Designing a minibinder against ribosomal protein uS17

The target is small ribosomal subunit protein uS17 from Candidatus Helarchaeota archaeon.

Target sequence: MVRDIGFEVEAPRKECDDPHCPFHGTLPLRGRIFNGIVIRQRMSDACVVRRDFLRYIPKYNRYERQHSNINCHVSPCIEISAGDAVKIAECRPISKTISFAVVELIESE

Starting minibinder sequence: SKELIELIKKYLKDGDDEIFDEIINLVMEKYGDNEEIMDLFILAVNYVQFKTKKGQEKAKKYFEKIIKIIEKLD

Computed backbone of the complex, before any changes:
């Protein structure tokens, strides 16, 4: 049974037993939502997502490109590869380095 | 809007980072409130930094969609 995660996303068709899955487990999602690109998969349940964004620089009255690399949990029900565009959502820290989870595959490589 | 389209087409030909910086600021100025354009533009920005053939093709795809939307706003 897929639970409502509080965001407008397409739920995965596969089921999984991951207790940290936002859809099939109990991981609450709360906070910021970002789009990004998967840089690499670190483990079967973790990946690194690069998020590029625009920052306004008042001194120059212009926007500049910036990025962050975010360690994310990914449940087995969502298959990802390097280069995929994904949506990630903030969650309670799962570990010292993981406080985001992949919630949707936007576009595969 | 014609100015932005011309800059995008020039960027897709030349790959000039100075042109891309001007595109960023013009998009933010003219279409910063347009969710459809901004969603596509941020995806394009994400893919532009990849130096792979597939990444560049995806950036081009998103820029072409942006052009079509801007042309309809006329």
């Amino acid at each position: 049974m897929v639970r409502d995660i509080g965001f407008e996303v397409e739920a995965p068709r596969k089921e999984c037993d991951d207790p940290h899955c936002p859809f099939h487990g109990t991981l609450p999602l709360r906070g910021r939502i970002f789009n990004g690109i998967v840089i690499r998969q670190r483990m079967s349940d973790a990946c690194v997502v690069r998020r590029d964004f625009l920052r306004y620089i008042p001194k120059y009255n212009r926007y500049e490109r910036q990025h962050s690399n975010i360690n994310c949990h990914v449940s087995p029900c969502i298959e990802i590869s390097a280069g995929d565009a994904v949506k990630i959502a903030e969650c309670r820290p799962i570990s010292k380095t993981i406080s985001f989870a992949v919630v949707e595959l936007i576009e595969s490589e | 809007s014609k100015e932005l389209i011309e800059l995008i087409k020039k960027y897709l030909k030349d790959g000039d980072d100075e042109i891309f910086d001007e595109i960023i600021n013009l998009v933010m100025e003219k279409y910063g409130d347009n969710e459809e354009i901004m969603d596509l533009f941020i995806l394009a920005v994400n893919y532009v930094q990849f130096k792979t053939k597939k990444g560049q093709e995806k950036a081009k795809k998103y820029f072409e969609k942006i052009i079509k939307i801007i042309e309809k706003l006329d």

All structures and outcomes described here come from computational prediction of the binding interface, not from measurement.

The first candidate is K58R. Binder Lys58, in helix 4, lies against target Glu109 and hydrogen bonds to the backbone of Ser108. The modelled interface is essentially unchanged, so the starting sequence remains the working design. Arginine keeps the hydrogen bond and forms salt bridges with target Glu107 and Glu109. These may add little because ion pairs near a flexible chain end compete with water.

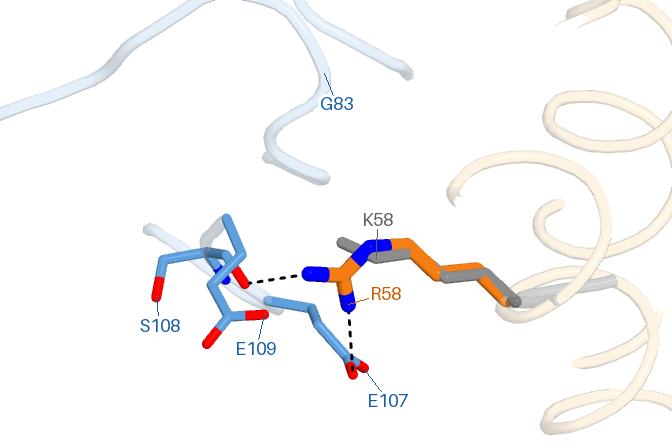
K58R beside target Gly83, Glu107, Ser108 and Glu109, with the old side chain gray, the new one orange and target residues blue. The close-ups each come from a single predicted structure, whose polar contacts are dashed; some don't hold up in repeat predictions, and the text doesn't count them.

Next comes I24W, in helix 2, where binder Ile24 rests against target Leu54 and Arg65. This substitution is expected to hurt and is dropped. The binder can no longer be placed reliably on the target, perhaps because the broad indole ring does not fit the space isoleucine fills.

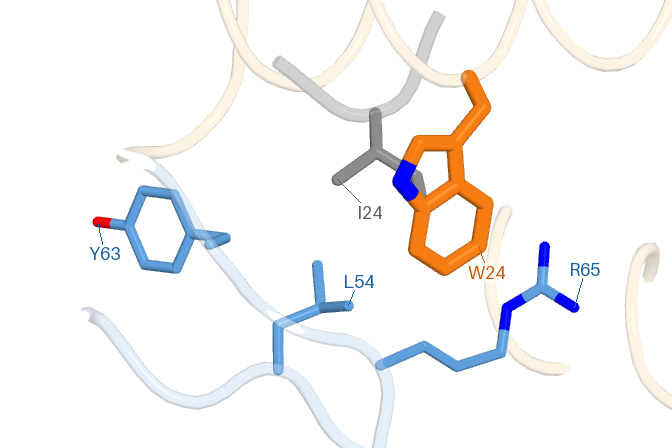
I24W with target Leu54, Tyr63 and Arg65.

N25Q changes the neighboring binder residue, Asn25, which touches target Arg62 and hydrogen bonds to the backbone of Tyr63. The modelled interface improves, and Gln25 enters the working design. Glutamine makes the same contacts, so they do not explain the gain. Its extra methylene may let the amide reach the target backbone more comfortably.

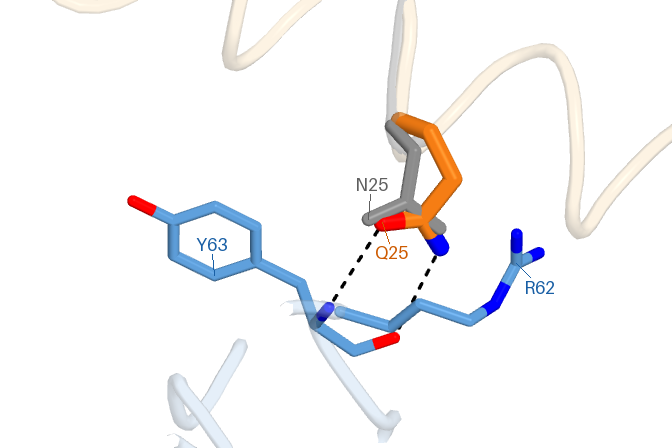
N25Q with target Arg62 and Tyr63.

In helix 3, Y47N replaces a binder tyrosine that leans on target Ile37 and hydrogen bonds to the backbone of Gly83 and Ala85. The modelled interface deteriorates, so Tyr47 stays. Asparagine only grazes Ile37. Binder Asp17 gains a salt bridge to target Arg65, and binder Lys58 a hydrogen bond to the backbone of target Gly83, but these apparently cannot make up for losing the ring's nonpolar surface.

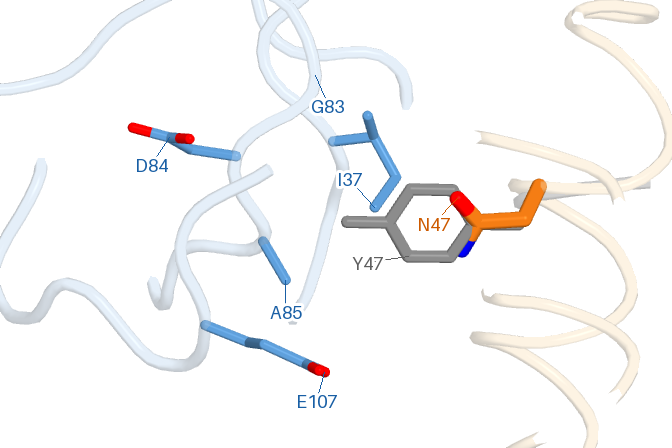
Y47N with target Ile37, Gly83, Asp84, Ala85 and Glu107.

Binder Met28, in helix 2, nestles against target Leu54 and Tyr63, and M28Y makes it a tyrosine. The change is expected to hurt and is not kept. No dependable binding arrangement emerges. Methionine can bend around its neighbors, whereas a rigid ring probably needs more room than this patch offers.

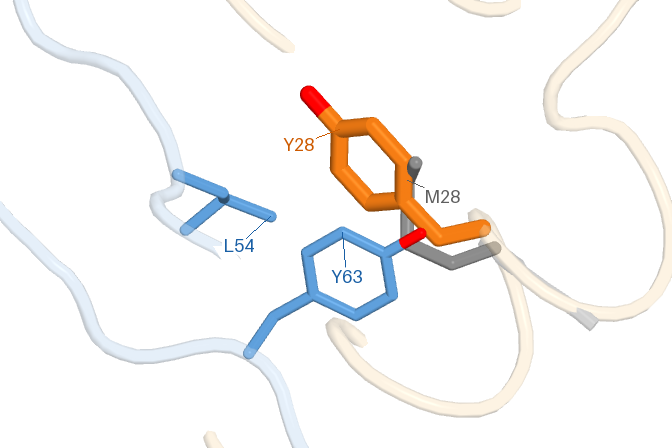
M28Y with target Leu54 and Tyr63.

Q25R returns to binder Gln25, which contacts target Arg62 and the backbone of Tyr63. Here the modelled interface deteriorates, and glutamine is retained. Arginine finds no lasting partner, plausibly because its positive charge is unwelcome beside target Arg62. Binder Ile24 now touches target Tyr63, and binder Asn46 adds hydrogen bonds to target Asp52 and the Arg50 backbone, without offsetting the loss.

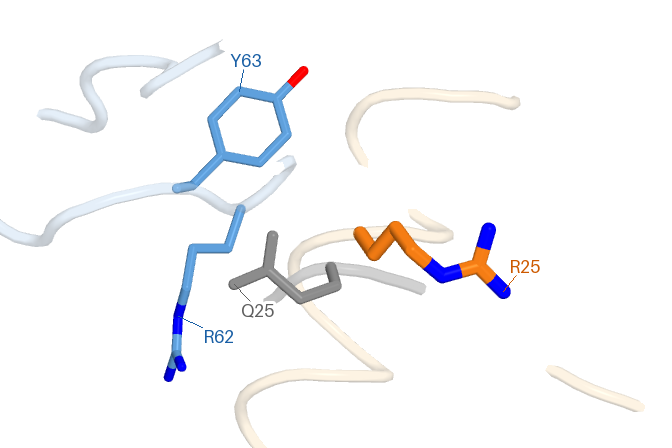
Q25R with target Arg62 and Tyr63.

With Q49Y, the substitution falls on binder Gln49 in helix 3, which lies against target Arg50 and hydrogen bonds to it. The modelled interface deteriorates sharply, and the candidate is set aside. The binder's placement becomes uncertain. A bulky, mostly nonpolar ring may be a poor match for the charged surface around target Arg50 and Asp52.

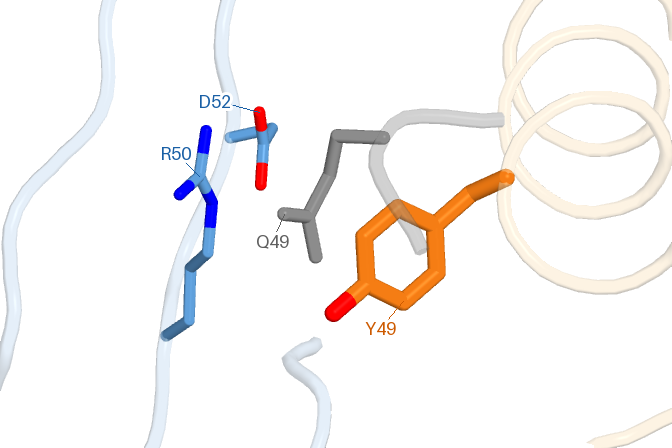
Q49Y, laid onto the earlier design's pose, with target Arg50 and Asp52.

Q25G removes the binder side chain that meets target Arg62 and bonds to the Tyr63 backbone. This is expected to hurt, so the working design keeps Gln25. The prediction does not settle on a trustworthy complex. Glycine has no amide side chain to offer, and its backbone freedom may also loosen helix 2.

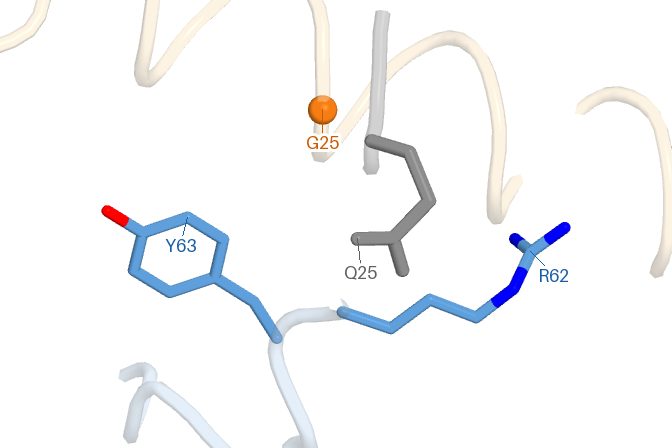
Q25G with target Arg62 and Tyr63.

M28F puts phenylalanine where binder Met28 meets target Leu54 and Tyr63. It is expected to hurt badly and is discarded. As with tyrosine, the binder has no reliable position. Since the ring fares poorly with or without a hydroxyl, its bulk and stiffness are the likelier problem.

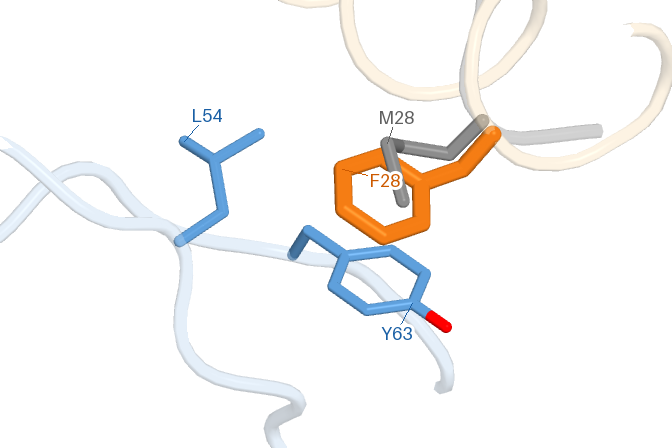
M28F with target Leu54 and Tyr63.

Earlier in helix 2, binder Phe20 lies against target Arg65, and F20T swaps it for threonine. The modelled interface deteriorates, leaving Phe20 in place. Threonine makes no consistent target contact. Binder Leu43 picks up target Asn35, but binder Ile42 and Lys54 lose touch with target Leu54 and Glu109, respectively. An aromatic face suits arginine's flat, charged end, and losing that support may shift the binder.

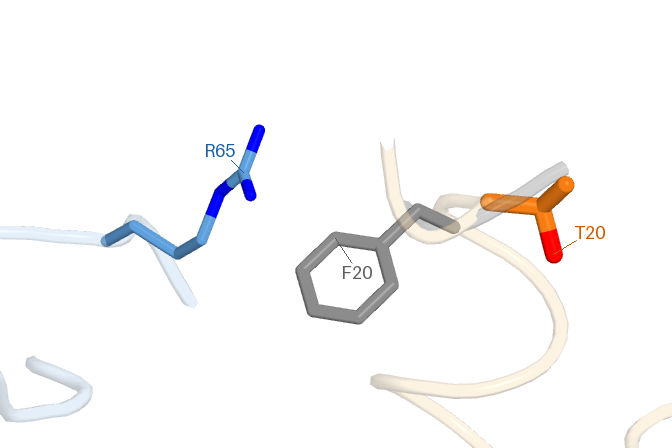
F20T with target Arg65.

Q49E turns binder Gln49, the hydrogen bond partner of target Arg50, into an acid of similar shape. The modelled interface improves greatly, and the working design now carries N25Q/Q49E. Glu49 leaves Arg50 and forms a salt bridge with target Arg65, while lying against target Asp52 despite their like charges. Binder Asp17 also pairs with Arg65, although binder Val45 loses contact with it, and binder Gln25 and Leu43 gain contacts with target Tyr63 and Ile106, respectively. The nearby arginines probably make this spot positive enough to reward an acid even beside Asp52.

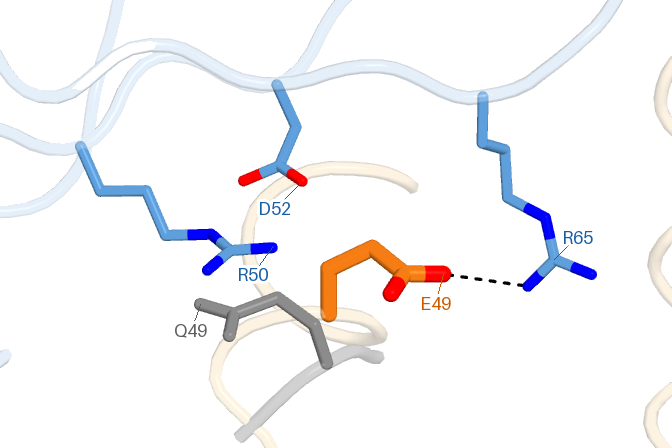
Q49E with target Arg50, Asp52 and Arg65.

Y47F removes only the hydroxyl of binder Tyr47, which covers target Ile37 and Ala85 and hydrogen bonds to the Gly83 and Ala85 backbone. The modelled interface holds about level, and tyrosine stays. Phenylalanine keeps the nonpolar contacts without the hydrogen bonds. Binder Tyr62 settles against target Glu107, while binder Lys58 loses its bond to the target Ser108 backbone. Taken with Y47N, this suggests that the ring matters more than the hydroxyl.

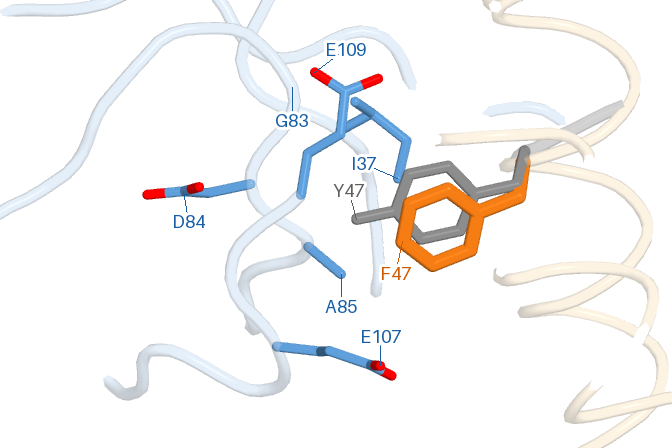
Y47F with target Ile37, Gly83, Asp84, Ala85, Glu107 and Glu109.

Binder Leu43, in helix 3, touches target Asn35 and Ile106, and L43I changes its branching. This is expected to make little difference and is not adopted. Isoleucine keeps Ile106 but loses Asn35, which suggests that the Asn35 contact contributes little.

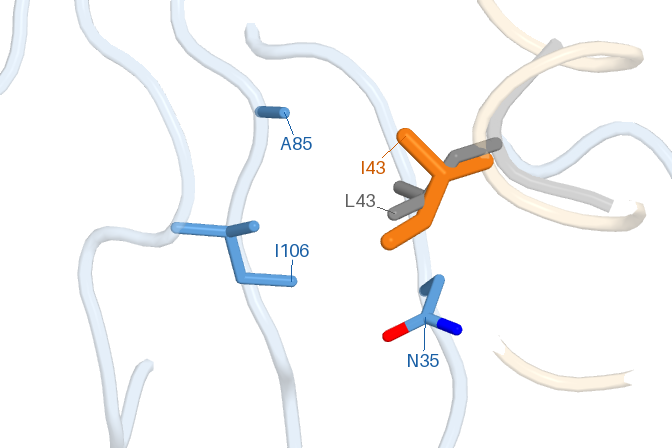
L43I with target Asn35, Ala85 and Ile106.

D39E lengthens binder Asp39, a helix 3 residue with no persistent target contact. The modelled interface is much the same, so Asp39 remains. Glutamate reaches target Lys87 and forms a salt bridge, but an ion pair at the rim of the site may barely repay the cost of restraining flexible side chains.

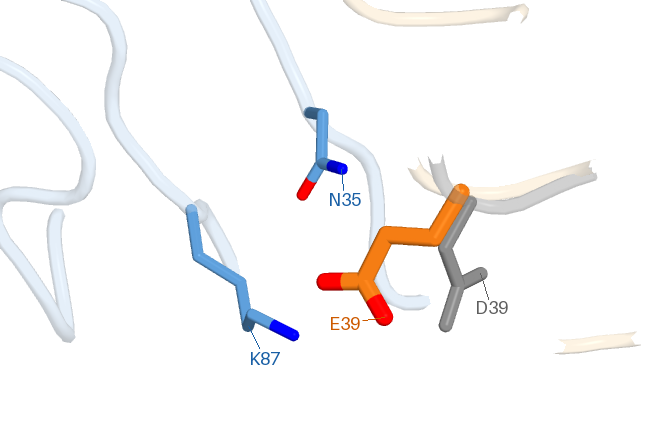
D39E with target Asn35 and Lys87.

E49L replaces binder Glu49, which pairs with target Arg65 and sits against Asp52. The modelled interface deteriorates severely, and glutamate is kept. With leucine, no credible docking is predicted. It cannot form the salt bridge, and it probably shields charged target groups from water while offering them no partner.

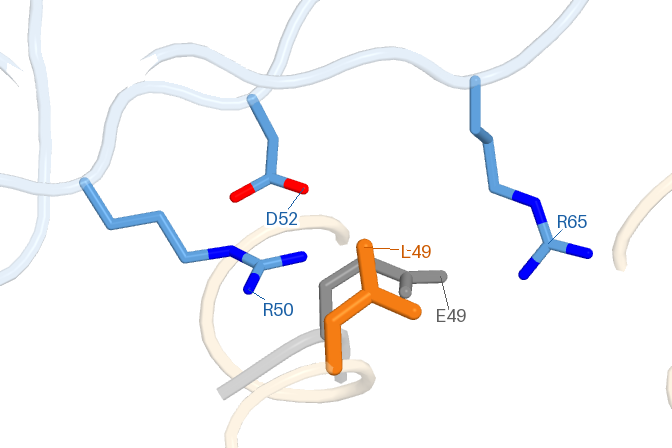
E49L with target Arg50, Asp52 and Arg65.

V45L enlarges binder Val45, in helix 3, which only brushes target Asp52. It is expected neither to help nor to hurt appreciably, and valine stays. Leucine reaches target Asp52, Phe53, Leu54 and Arg65, so there is evidently room for it. The contacts do not explain why that wider reach brings no gain.

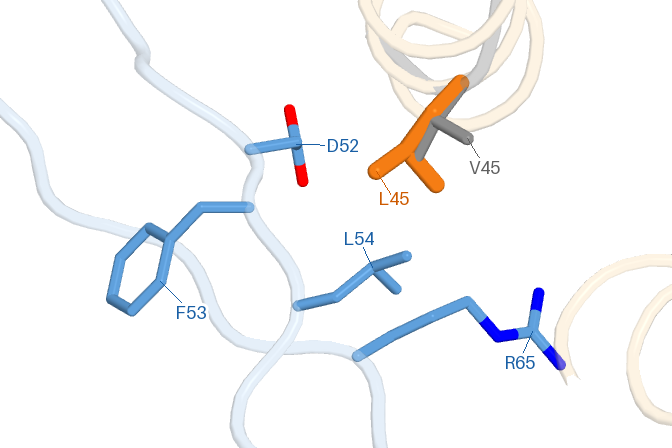
V45L with target Asp52, Phe53, Leu54 and Arg65.

The best design overall is N25Q/Q49E, with a confidently predicted interface that is greatly improved over the start.

Final sequence: SKELIELIKKYLKDGDDEIFDEIIQLVMEKYGDNEEIMDLFILAVNYVEFKTKKGQEKAKKYFEKIIKIIEKLD

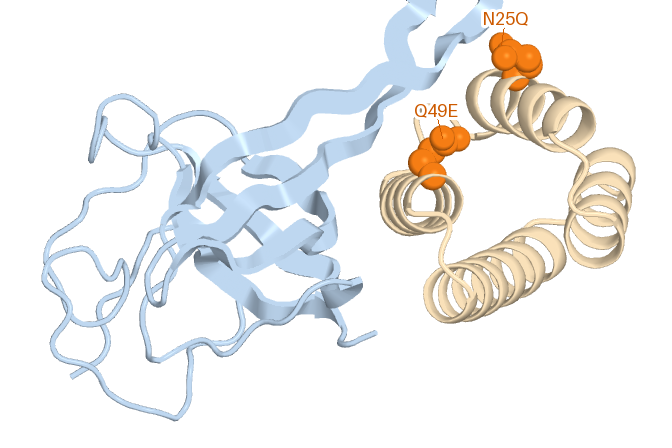
The whole final complex, with the target pale blue, the binder pale orange and the side chains that differ from the start as orange spheres.

Against this mostly beta-strand site, the predictions favor a binder that surrounds target Arg65 with acids and an aromatic ring. Binder Glu49 gives the largest gain, sharing that arginine with Asp17 and Asp21, while Phe20 lies against it. Nearby, binder Glu22 pairs with target Arg62, and position 25 is best served by a neutral amide, preferably glutamine, that bonds to the target Tyr63 backbone.

The predictions also favor aliphatic side chains around target Leu54, namely binder Ile24 and Met28, with Phe41 and Ile42 completing the patch. Over target Ile37 and Ala85, binder position 47 does well with either tyrosine or phenylalanine, flanked by Phe50 and by Asn46, which bonds to the target Asp52 backbone.

The substitutions to avoid, on these predictions, are tryptophan at binder position 24, aromatic rings at 28, arginine or glycine at 25, tyrosine or leucine at 49, and small polar replacements for the rings at 20 and 47. Extra salt bridges from positions 39 and 58, and modest aliphatic swaps at 43 and 45, are tolerated but bring no expected benefit.